# Shaping a minibinder against an Hsp90 activator homologue

The target is a *Maritimibacter* protein containing an Activator of Hsp90 ATPase homologue 1/2-like C-terminal domain, and the sequence used may be just one domain of it.

Target sequence: MAKAATMIAAPPLVCYEAFATPDRMTEFWFPRVSGPIEKGVTLTWYVGTAPDAHPITVEVVEAMPGERIDIRWGDGTQMTDVSWTFIEKGPMTEVKVTETGFEGDEAAQAAQAIDSTGGFSQVLIAAKALIEHDVSINVVEDRAAG

The site centres on the target's helical surface from Ile114 to His133. It is flanked by a strand running from Lys3 to Met7, and by the loop residues Val135 and Ile137, which lead toward Asp142. The binder is a 72-residue minibinder that meets this surface with two helices.

Starting binder: GEEEESDDDDDDDAEERLAEKMAPIKKLFEEFLEELKKYANDDDREYYEANKKAVEQVYEFFMKKLKKKAKQ

Backbone model:
């Protein structure tokens, strides 16, 4: 299981909307997305800024504003489960992301979970920077931008 | 180019404004890394090391990008 979490100095709904709305999410994570997160929709998130950027299929299983996001994502065939929770802790929100359903043997699943955990940590700190300071740290980069 | 060297006052102001933007972001990264220390035990060491490395890579990339943008 991949897992990452951080505390963000904002209300749960503000943190939720950073991931759920294209205008915010594209400032720190996927630079192009097909639409907002809504329960039951299938979206495409693009890995990069190029017109032919690699597409990720995203199936939205649950979307509870300020509380929870559940998706399945991948290439359309090999899919994993990603879940966000947003829990108010005084003036802060705990934003926690988990990923499960990795394929392969135990060693392959552990390696994928560690790698994914690192990626979600980068996403969470970028979200924290955007939400708390309106600073865009883009974690998905085209090689040309680099 | 060479015009940046002739505008020392502008360079100082740009560096100061960059430092002011960077200070809260540097603090944010320090806070995040401090949160990670709860995983700095023997049972979670691989998790801690992977996350620390990933976060440090984003910090270095972002700081390089900001310095490049400030020179434009």
């Amino acid at each position: 299981m991949a897992k990452a979490a951080t505390m963000i100095a904002a209300p749960p709904l503000v943190c939720y909307e950073a991931f759920a709305t294209p205008d915010r999410m594209t400032e720190f994570w996927f630079p192009r997305v097909s639409g907002p997160i809504e329960k039951g929709v299938t979206l495409t998130w693009y890995v990069g800024t190029a017109p032919d950027a690699h597409p990720i299929t995203v199936e939205v299983v649950e979307a509870m504003p300020g509380e929870r996001i559940d998706i399945r994502w991948g290439d359309g065939t090999q899919m994993t489960d990603v879940s966000w929770t947003f829990i108010e802790k005084g003036p802060m929100t705990e934003v926690k992301v988990t990923e499960t359903g990795f394929e392969g043997d135990e060693a392959a699943q552990a390696a994928q979970a560690i790698d994914s955990t690192g990626g979600f940590s980068q996403v969470l700190i970028a979200a924290k920077a955007l939400i708390e300071h309106d600073v865009s740290i883009n974690v998905v980069e085209d090689r040309a931008a680099g | 180019g060479e015009e940046e060297e002739s505008d020392d006052d502008d360079d100082d102001d740009a560096e100061e404004r960059l430092a002011e933007k960077m200070a809260p972001i540097k603090k944010l990264f320090e806070e995040f890394l401090e949160e990670l220390k709860k995983y700095a035990n023997d049972d979670d060491r691989e998790y801690y090391e992977a996350n620390k490395k990933a976060v440090e890579q984003v910090y270095e990339f972002f700081m390089k990008k900001l310095k490049k943008k400030a020179k434009q």

All structures and binding outcomes here are computer predictions, not measurements. Each design adds substitutions to the parent sequence, the best binder so far, and is compared with it.

## The middle of the interface

The first design makes N51A and V58L in the binder's second helix. Asn51 lies against target Thr117 and hydrogen-bonds to Ser121, while Val58 touches target Gln122. The design is predicted to bind far better and becomes the parent sequence. Ala51 only grazes the target, but Leu58 reaches Ile137 as well as Gln122. Binder Ala50, Val55 and Lys65 gain contacts, although Glu31 loses a salt bridge. A smaller side chain at 51 and a longer hydrophobic one at 58 may let the helix settle more closely, but their contributions cannot be separated.

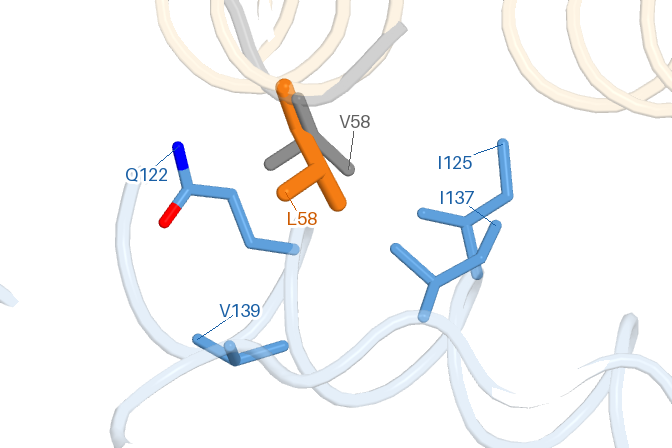
V58L near target Gln122, Ile125, Ile137 and Val139, with the old side chain in gray, the new one in orange and target residues in blue. In every panel, a dashed line is a polar contact in that particular model; only those that persist from model to model count as bonds in the text.

Next come L28V and F62Q. Leu28, in the first helix, rests on target Ile125, Lys128 and Ala129, and Phe62, in the second, on Val135 and Ile137. The predicted effect is positive, so both substitutions join the parent sequence. Val28 keeps the same three partners with less bulk. Gln62 still touches target Ile137 and adds a hydrogen bond to Asp142, while binder Pro24 and Ile25 extend their contacts with the target loop. The new polar bond, a snugger first helix or both could account for the gain.

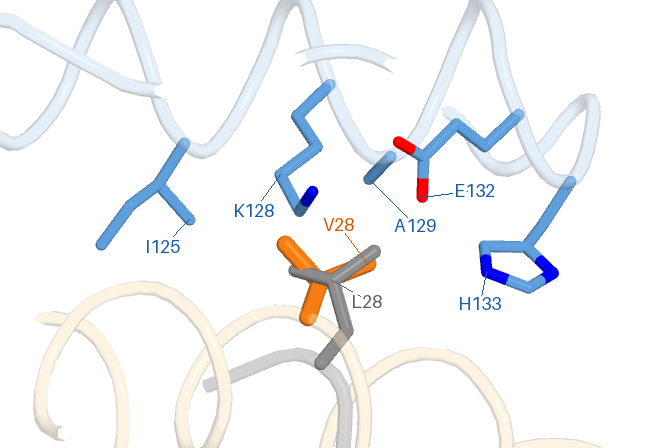
L28V beside target Ile125, Lys128, Ala129, Glu132 and His133.

E31D and A54Y alter one position in each helix. In the parent sequence, Glu31 again forms a salt bridge with target Lys128, close to the like-charged Glu132. Ala54 sits against target Gly118 and Gln122, with a backbone hydrogen bond to the latter. Predicted binding is about the same, and the parent sequence stays. The shorter Asp31 loses the bridge but remains near Glu132, whereas Tyr54 adds a hydrogen bond to target Asp115. A loss and a gain may cancel, or neither may matter much.

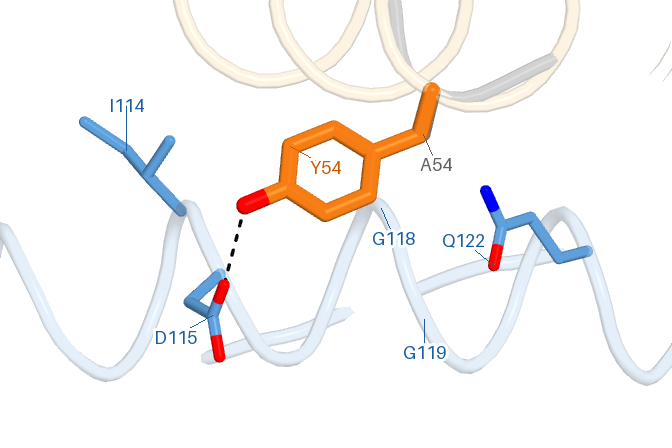
A54Y with target Ile114, Asp115, Gly118, Gly119 and Gln122.

## The first helix, from the target's loop to its strand

I25L and E35P sit at opposite ends of the first helix's contact face. Ile25 touches target Val135 and Ile137. Glu35 hydrogen-bonds to target Thr6 and the backbone of Met7, and also lies against Met7. This pair is predicted to bind far worse and is dropped. Leu25 retains only Ile137, and Pro35 makes no lasting contact. Proline cannot replace glutamate's hydrogen bonds and tends to distort helices, so it is a likely culprit, though the looser grip on the loop may contribute.

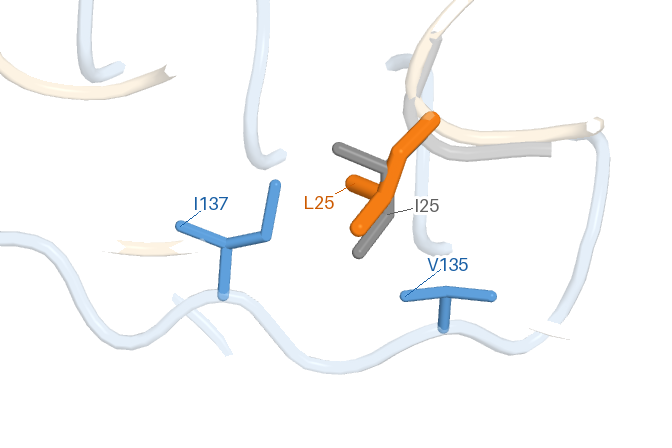
I25L next to target Val135 and Ile137.

The following design combines F32W and L58Y. Phe32 spans target Thr6, Ser121 and Ile125, and Leu58 meets Gln122 and Ile137. Here the predicted effect is negative. Trp32 keeps only Ile125, while Tyr58 adds contact with target Val139 and a hydrogen bond to the Ile137 backbone. Tryptophan may fit poorly between the target's strand and helix, although burying tyrosine's hydroxyl could also carry a cost.

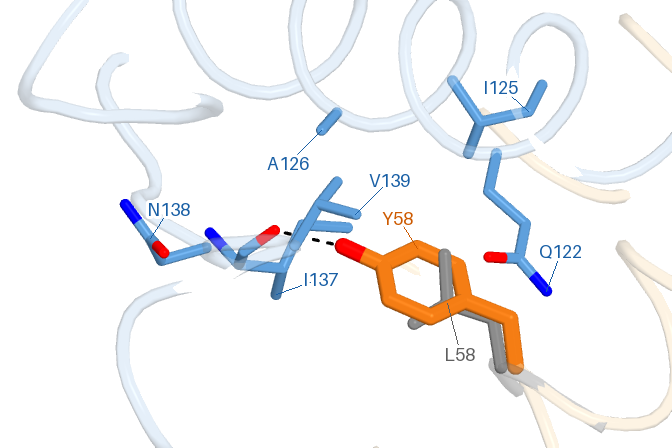
L58Y among target Gln122, Ile125, Ala126, Ile137, Asn138 and Val139.

F29Y and E35Q change Phe29, which leans on target Ile125, and Glu35, the partner of Thr6 and Met7. The model predicts worse binding. Tyr29 hardly reaches Ile125, and Gln35 touches Met7 without either hydrogen bond. Glutamine has nearly the shape of glutamate, which suggests that the strand prefers a charged hydrogen-bond acceptor. The weakened hydrophobic contact at 29 is another possible cause.

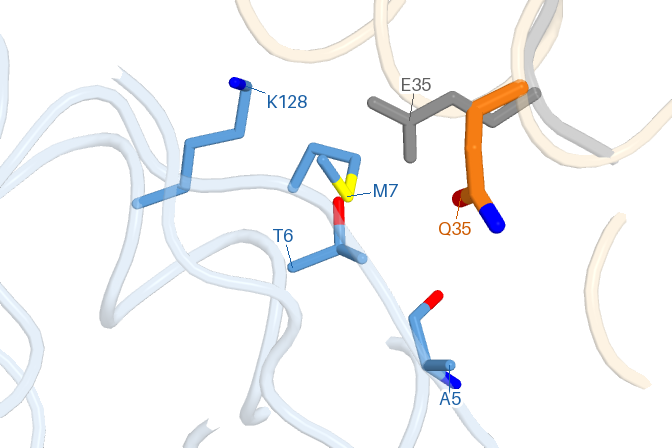
E35Q alongside target Ala5, Thr6, Met7 and Lys128.

## The faces opposite the target helix

With V28Y and A51V, two small side chains grow. Val28 nestles against target Ile125, Lys128 and Ala129, while Ala51 just brushes Thr117 and Ser121. The design is predicted to bind far worse. The model cannot place this binder reliably, so there are no new contacts to interpret. Crowding is plausible, since both positions face the target helix and extra bulk at either could hold the binder away.

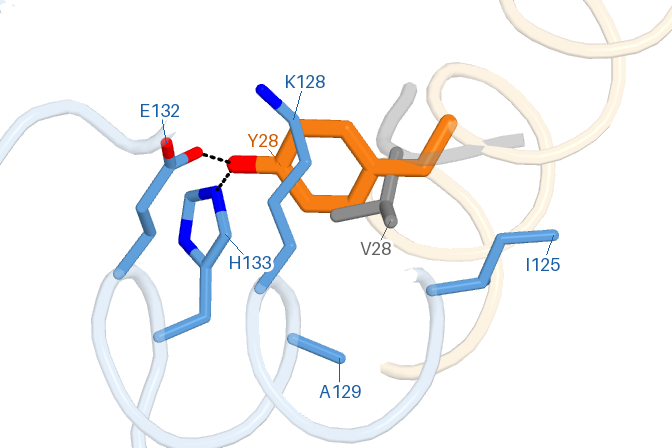
V28Y with target Ile125, Lys128, Ala129, Glu132 and His133.

E31W and A54K replace Glu31, paired with target Lys128, and Ala54, which faces Gly118 and Gln122. Their predicted effect is negative. Trp31 lies against Lys128 but cannot form a salt bridge. Lys54 keeps alanine's contacts while bringing a positive charge near target Arg143. Repulsion there may be part of the cost, and binder Val28 also loses touch with target Ile125.

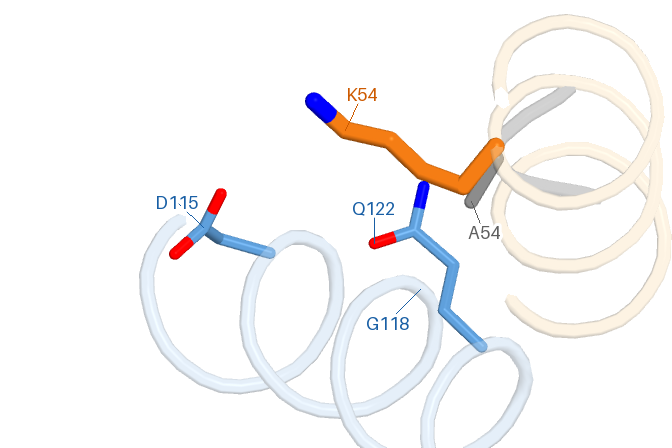
A54K near target Asp115, Gly118 and Gln122.

Another design pairs E31F with A50P. Glu31 bridges to target Lys128, and Ala50 rests on Ile114 and Thr117. It is predicted to bind worse than the parent sequence. Phe31 touches target Met7, Met92 and Lys128, whereas Pro50 keeps only Ile114. Proline may disturb the second helix, and whatever the new aromatic contacts offer does not make up for the losses.

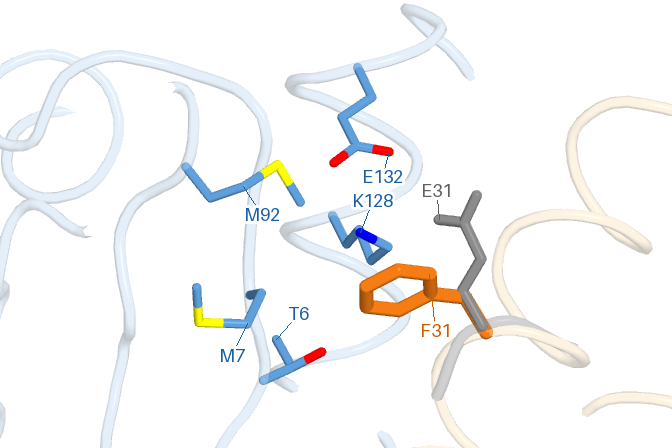
E31F among target Thr6, Met7, Met92, Lys128 and Glu132.

## Acidic side chains and position 28

E31D and E35D shorten the glutamates that reach target Lys128 and the Thr6–Met7 segment, respectively. Binding is predicted to be worse. Asp31 again loses its salt bridge, and Asp35 keeps the Met7 contacts but misses Thr6. Because E31D also appears in a design with unchanged predicted binding, suspicion falls on position 35, unless Tyr54 compensates in that earlier design. Length seems to matter here as well as charge.

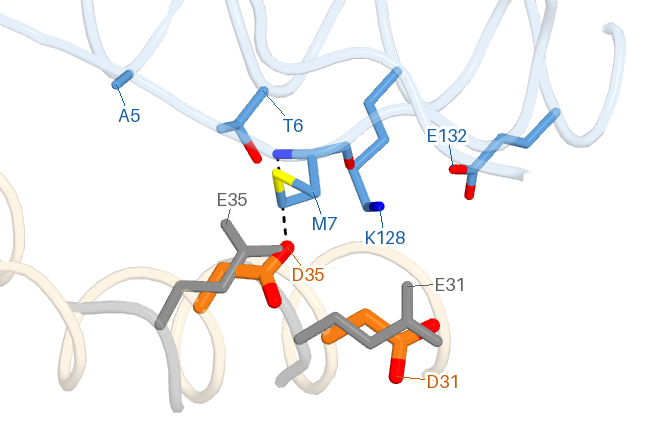
E35D and E31D with target Ala5, Thr6, Met7, Lys128 and Glu132.

V28T and D44E involve Val28, against target Ile125, Lys128 and Ala129, and Asp44, a binder loop residue that forms a salt bridge with target Lys3. The predicted effect is neutral, leaving the parent sequence in place. Both new residues preserve those contacts. Threonine is branched like valine and similar in size, so position 28 may depend more on shape than on strict hydrophobicity. The loop apparently accommodates either acid.

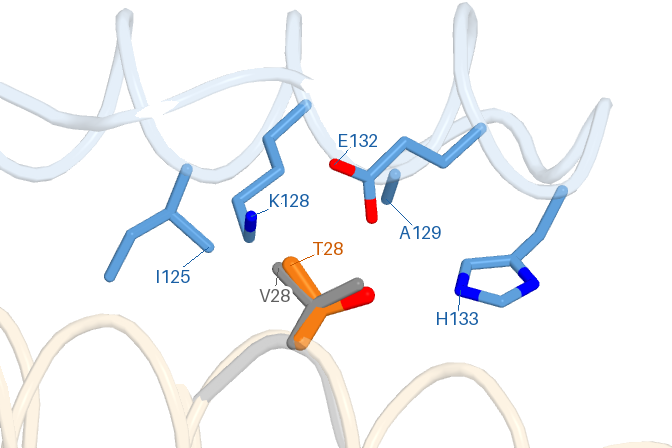
V28T facing target Ile125, Lys128, Ala129, Glu132 and His133.

V28I and E35M again alter Val28's seat on the target helix and Glu35's link to Thr6 and Met7. This time the predicted effect is strongly negative. Ile28 adds target His133 to its contacts, but binder Pro24 loses target Val135 and Glu31 no longer lies snugly against Lys128. Met35 touches Thr6 and Met7 without hydrogen bonding. The extra carbon at 28 may shift the helix just as it loses its polar anchor.

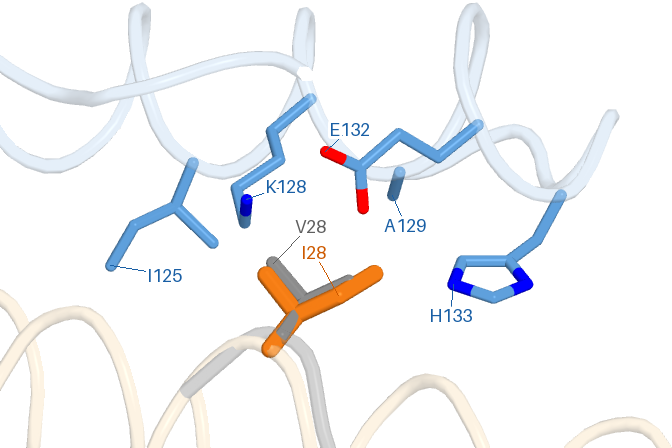
V28I against target Ile125, Lys128, Ala129, Glu132 and His133.

V28M and F29M change neighbours that both touch target Ile125, with Val28 also meeting Lys128 and Ala129. The result is predicted to bind far worse. Met28 trades Ile125 for His133, while Met29 stays on Ile125. Binder Pro24 and Glu31 lose the same contacts as in the previous design, consistent with a larger residue at 28 displacing the helix. Removing the ring at 29 could also weaken the binder's own packing.

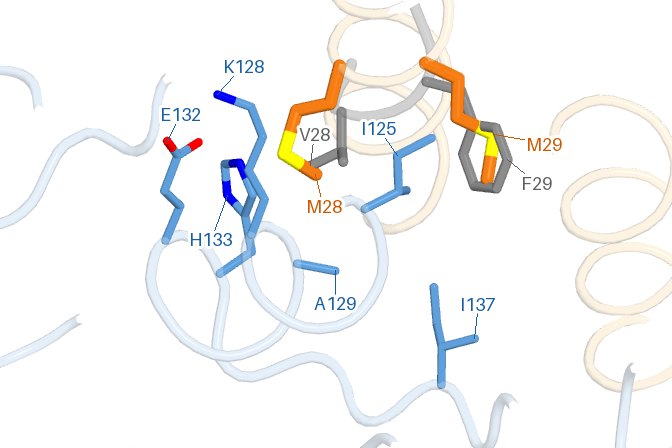
V28M and F29M near target Ile125, Lys128, Ala129, Glu132, His133 and Ile137.

## Around the target's N-terminal strand

E31G and Y47K replace Glu31, the partner of target Lys128, and Tyr47, which covers target Lys3, Ala4 and Thr117. The predicted effect is large and negative. Gly31 has no persistent contact. Lys47 keeps Thr117 and hydrogen-bonds to the target's Met1 backbone, but gives up Lys3 and Ala4. Contacts from binder Ile25, Ala50 and Val55 also disappear. Glycine may loosen the first helix, while lysine probably substitutes poorly for a broad ring spanning strand and helix.

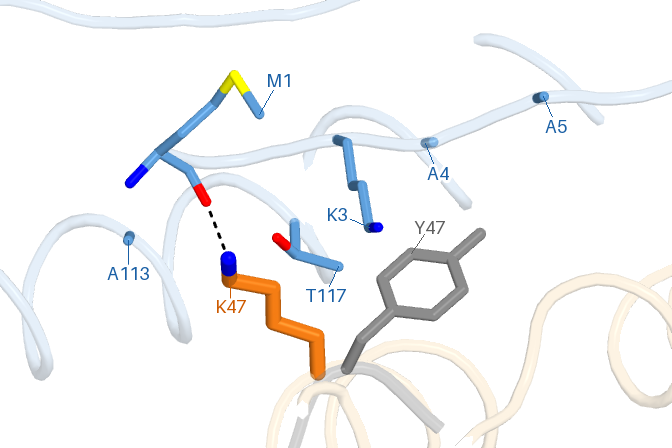
Y47K with target Met1, Lys3, Ala4, Ala5, Ala113 and Thr117.

E31Y and F32L act on Glu31, beside target Lys128, and Phe32, which touches Thr6, Ser121 and Ile125. Predicted binding is far worse. Tyr31 lies against target Met7 and Lys128 without the salt bridge, and Leu32 retains only Ile125. Leucine thus loses the same two partners as tryptophan, suggesting that phenylalanine's particular shape suits this spot, although neither replacement is tested alone.

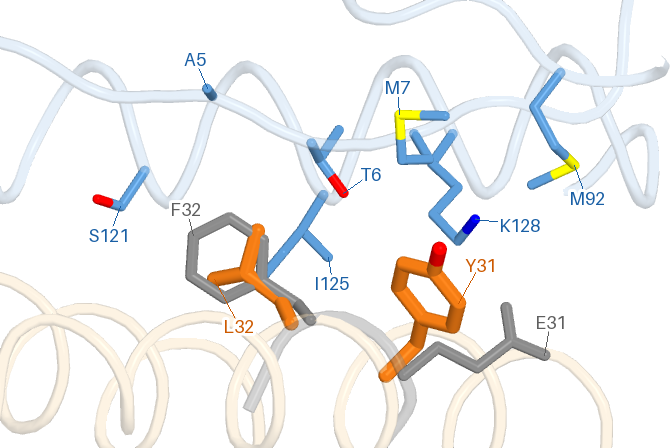
F32L and E31Y among target Ala5, Thr6, Met7, Met92, Ser121, Ile125 and Lys128.

E35K and A54M change Glu35, hydrogen-bonded to target Thr6 and Met7, and Ala54, against Gly118 and Gln122. The design is predicted to bind worse. Lys35 touches Met7 but forms neither hydrogen bond, and Met54 gains no partners beyond alanine's. Since position 54 appears to tolerate tyrosine, the lost acceptor at 35 is the likelier explanation.

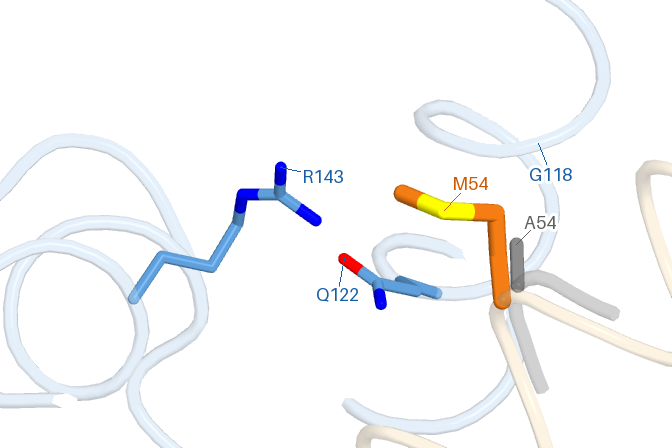
A54M beside target Gly118, Gln122 and Arg143.

## The interface as a whole

The best design overall is the second, carrying L28V, N51A, V58L and F62Q. It is predicted to bind far better than the starting binder, and its interface is modelled with confidence.

Final binder: GEEEESDDDDDDDAEERLAEKMAPIKKVFEEFLEELKKYANDDDREYYEAAKKAVEQLYEFQMKKLKKKAKQ

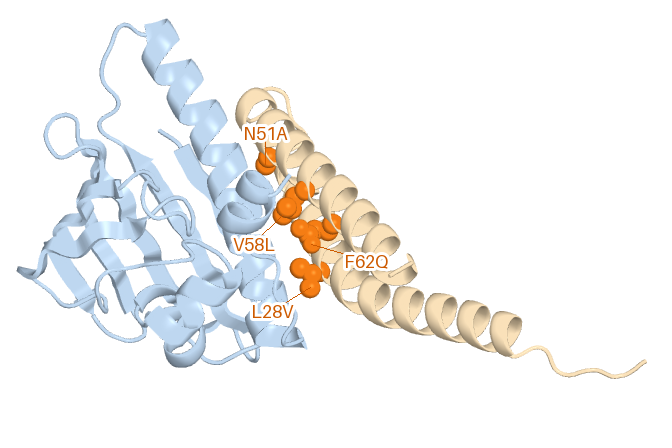
The final complex, with the target in pale blue, the binder in pale orange and side chains that differ from the start as orange spheres.

Because the substitutions come in pairs, preferences at single positions remain inferences. The predictions favor a closely fitted hydrophobic centre, with binder Val28, Phe29, Phe32 and Val55 around target Ile125, and Ile25 and Leu58 against Ile137. Position 28 appears to want a small branched side chain, valine or threonine, and position 32 a phenylalanine. Alanine suits positions 50 and 51, while 54 seems to have more room.

At the edges, the predictions favor Glu35 for the target strand: every replacement loses the Thr6 hydrogen bond and appears in a design predicted to bind worse. They also favor Tyr47 over target Lys3, Ala4 and Thr117, an acid at 44 opposite Lys3, and Gln62 and Lys65 facing Asp142. Glu31 is worth keeping, though its salt bridge with target Lys128 may be dispensable. The predictions argue against extra bulk at 28, aromatic rings at 31, a positive charge at 54, and proline or glycine at the helical contact positions where they are tried.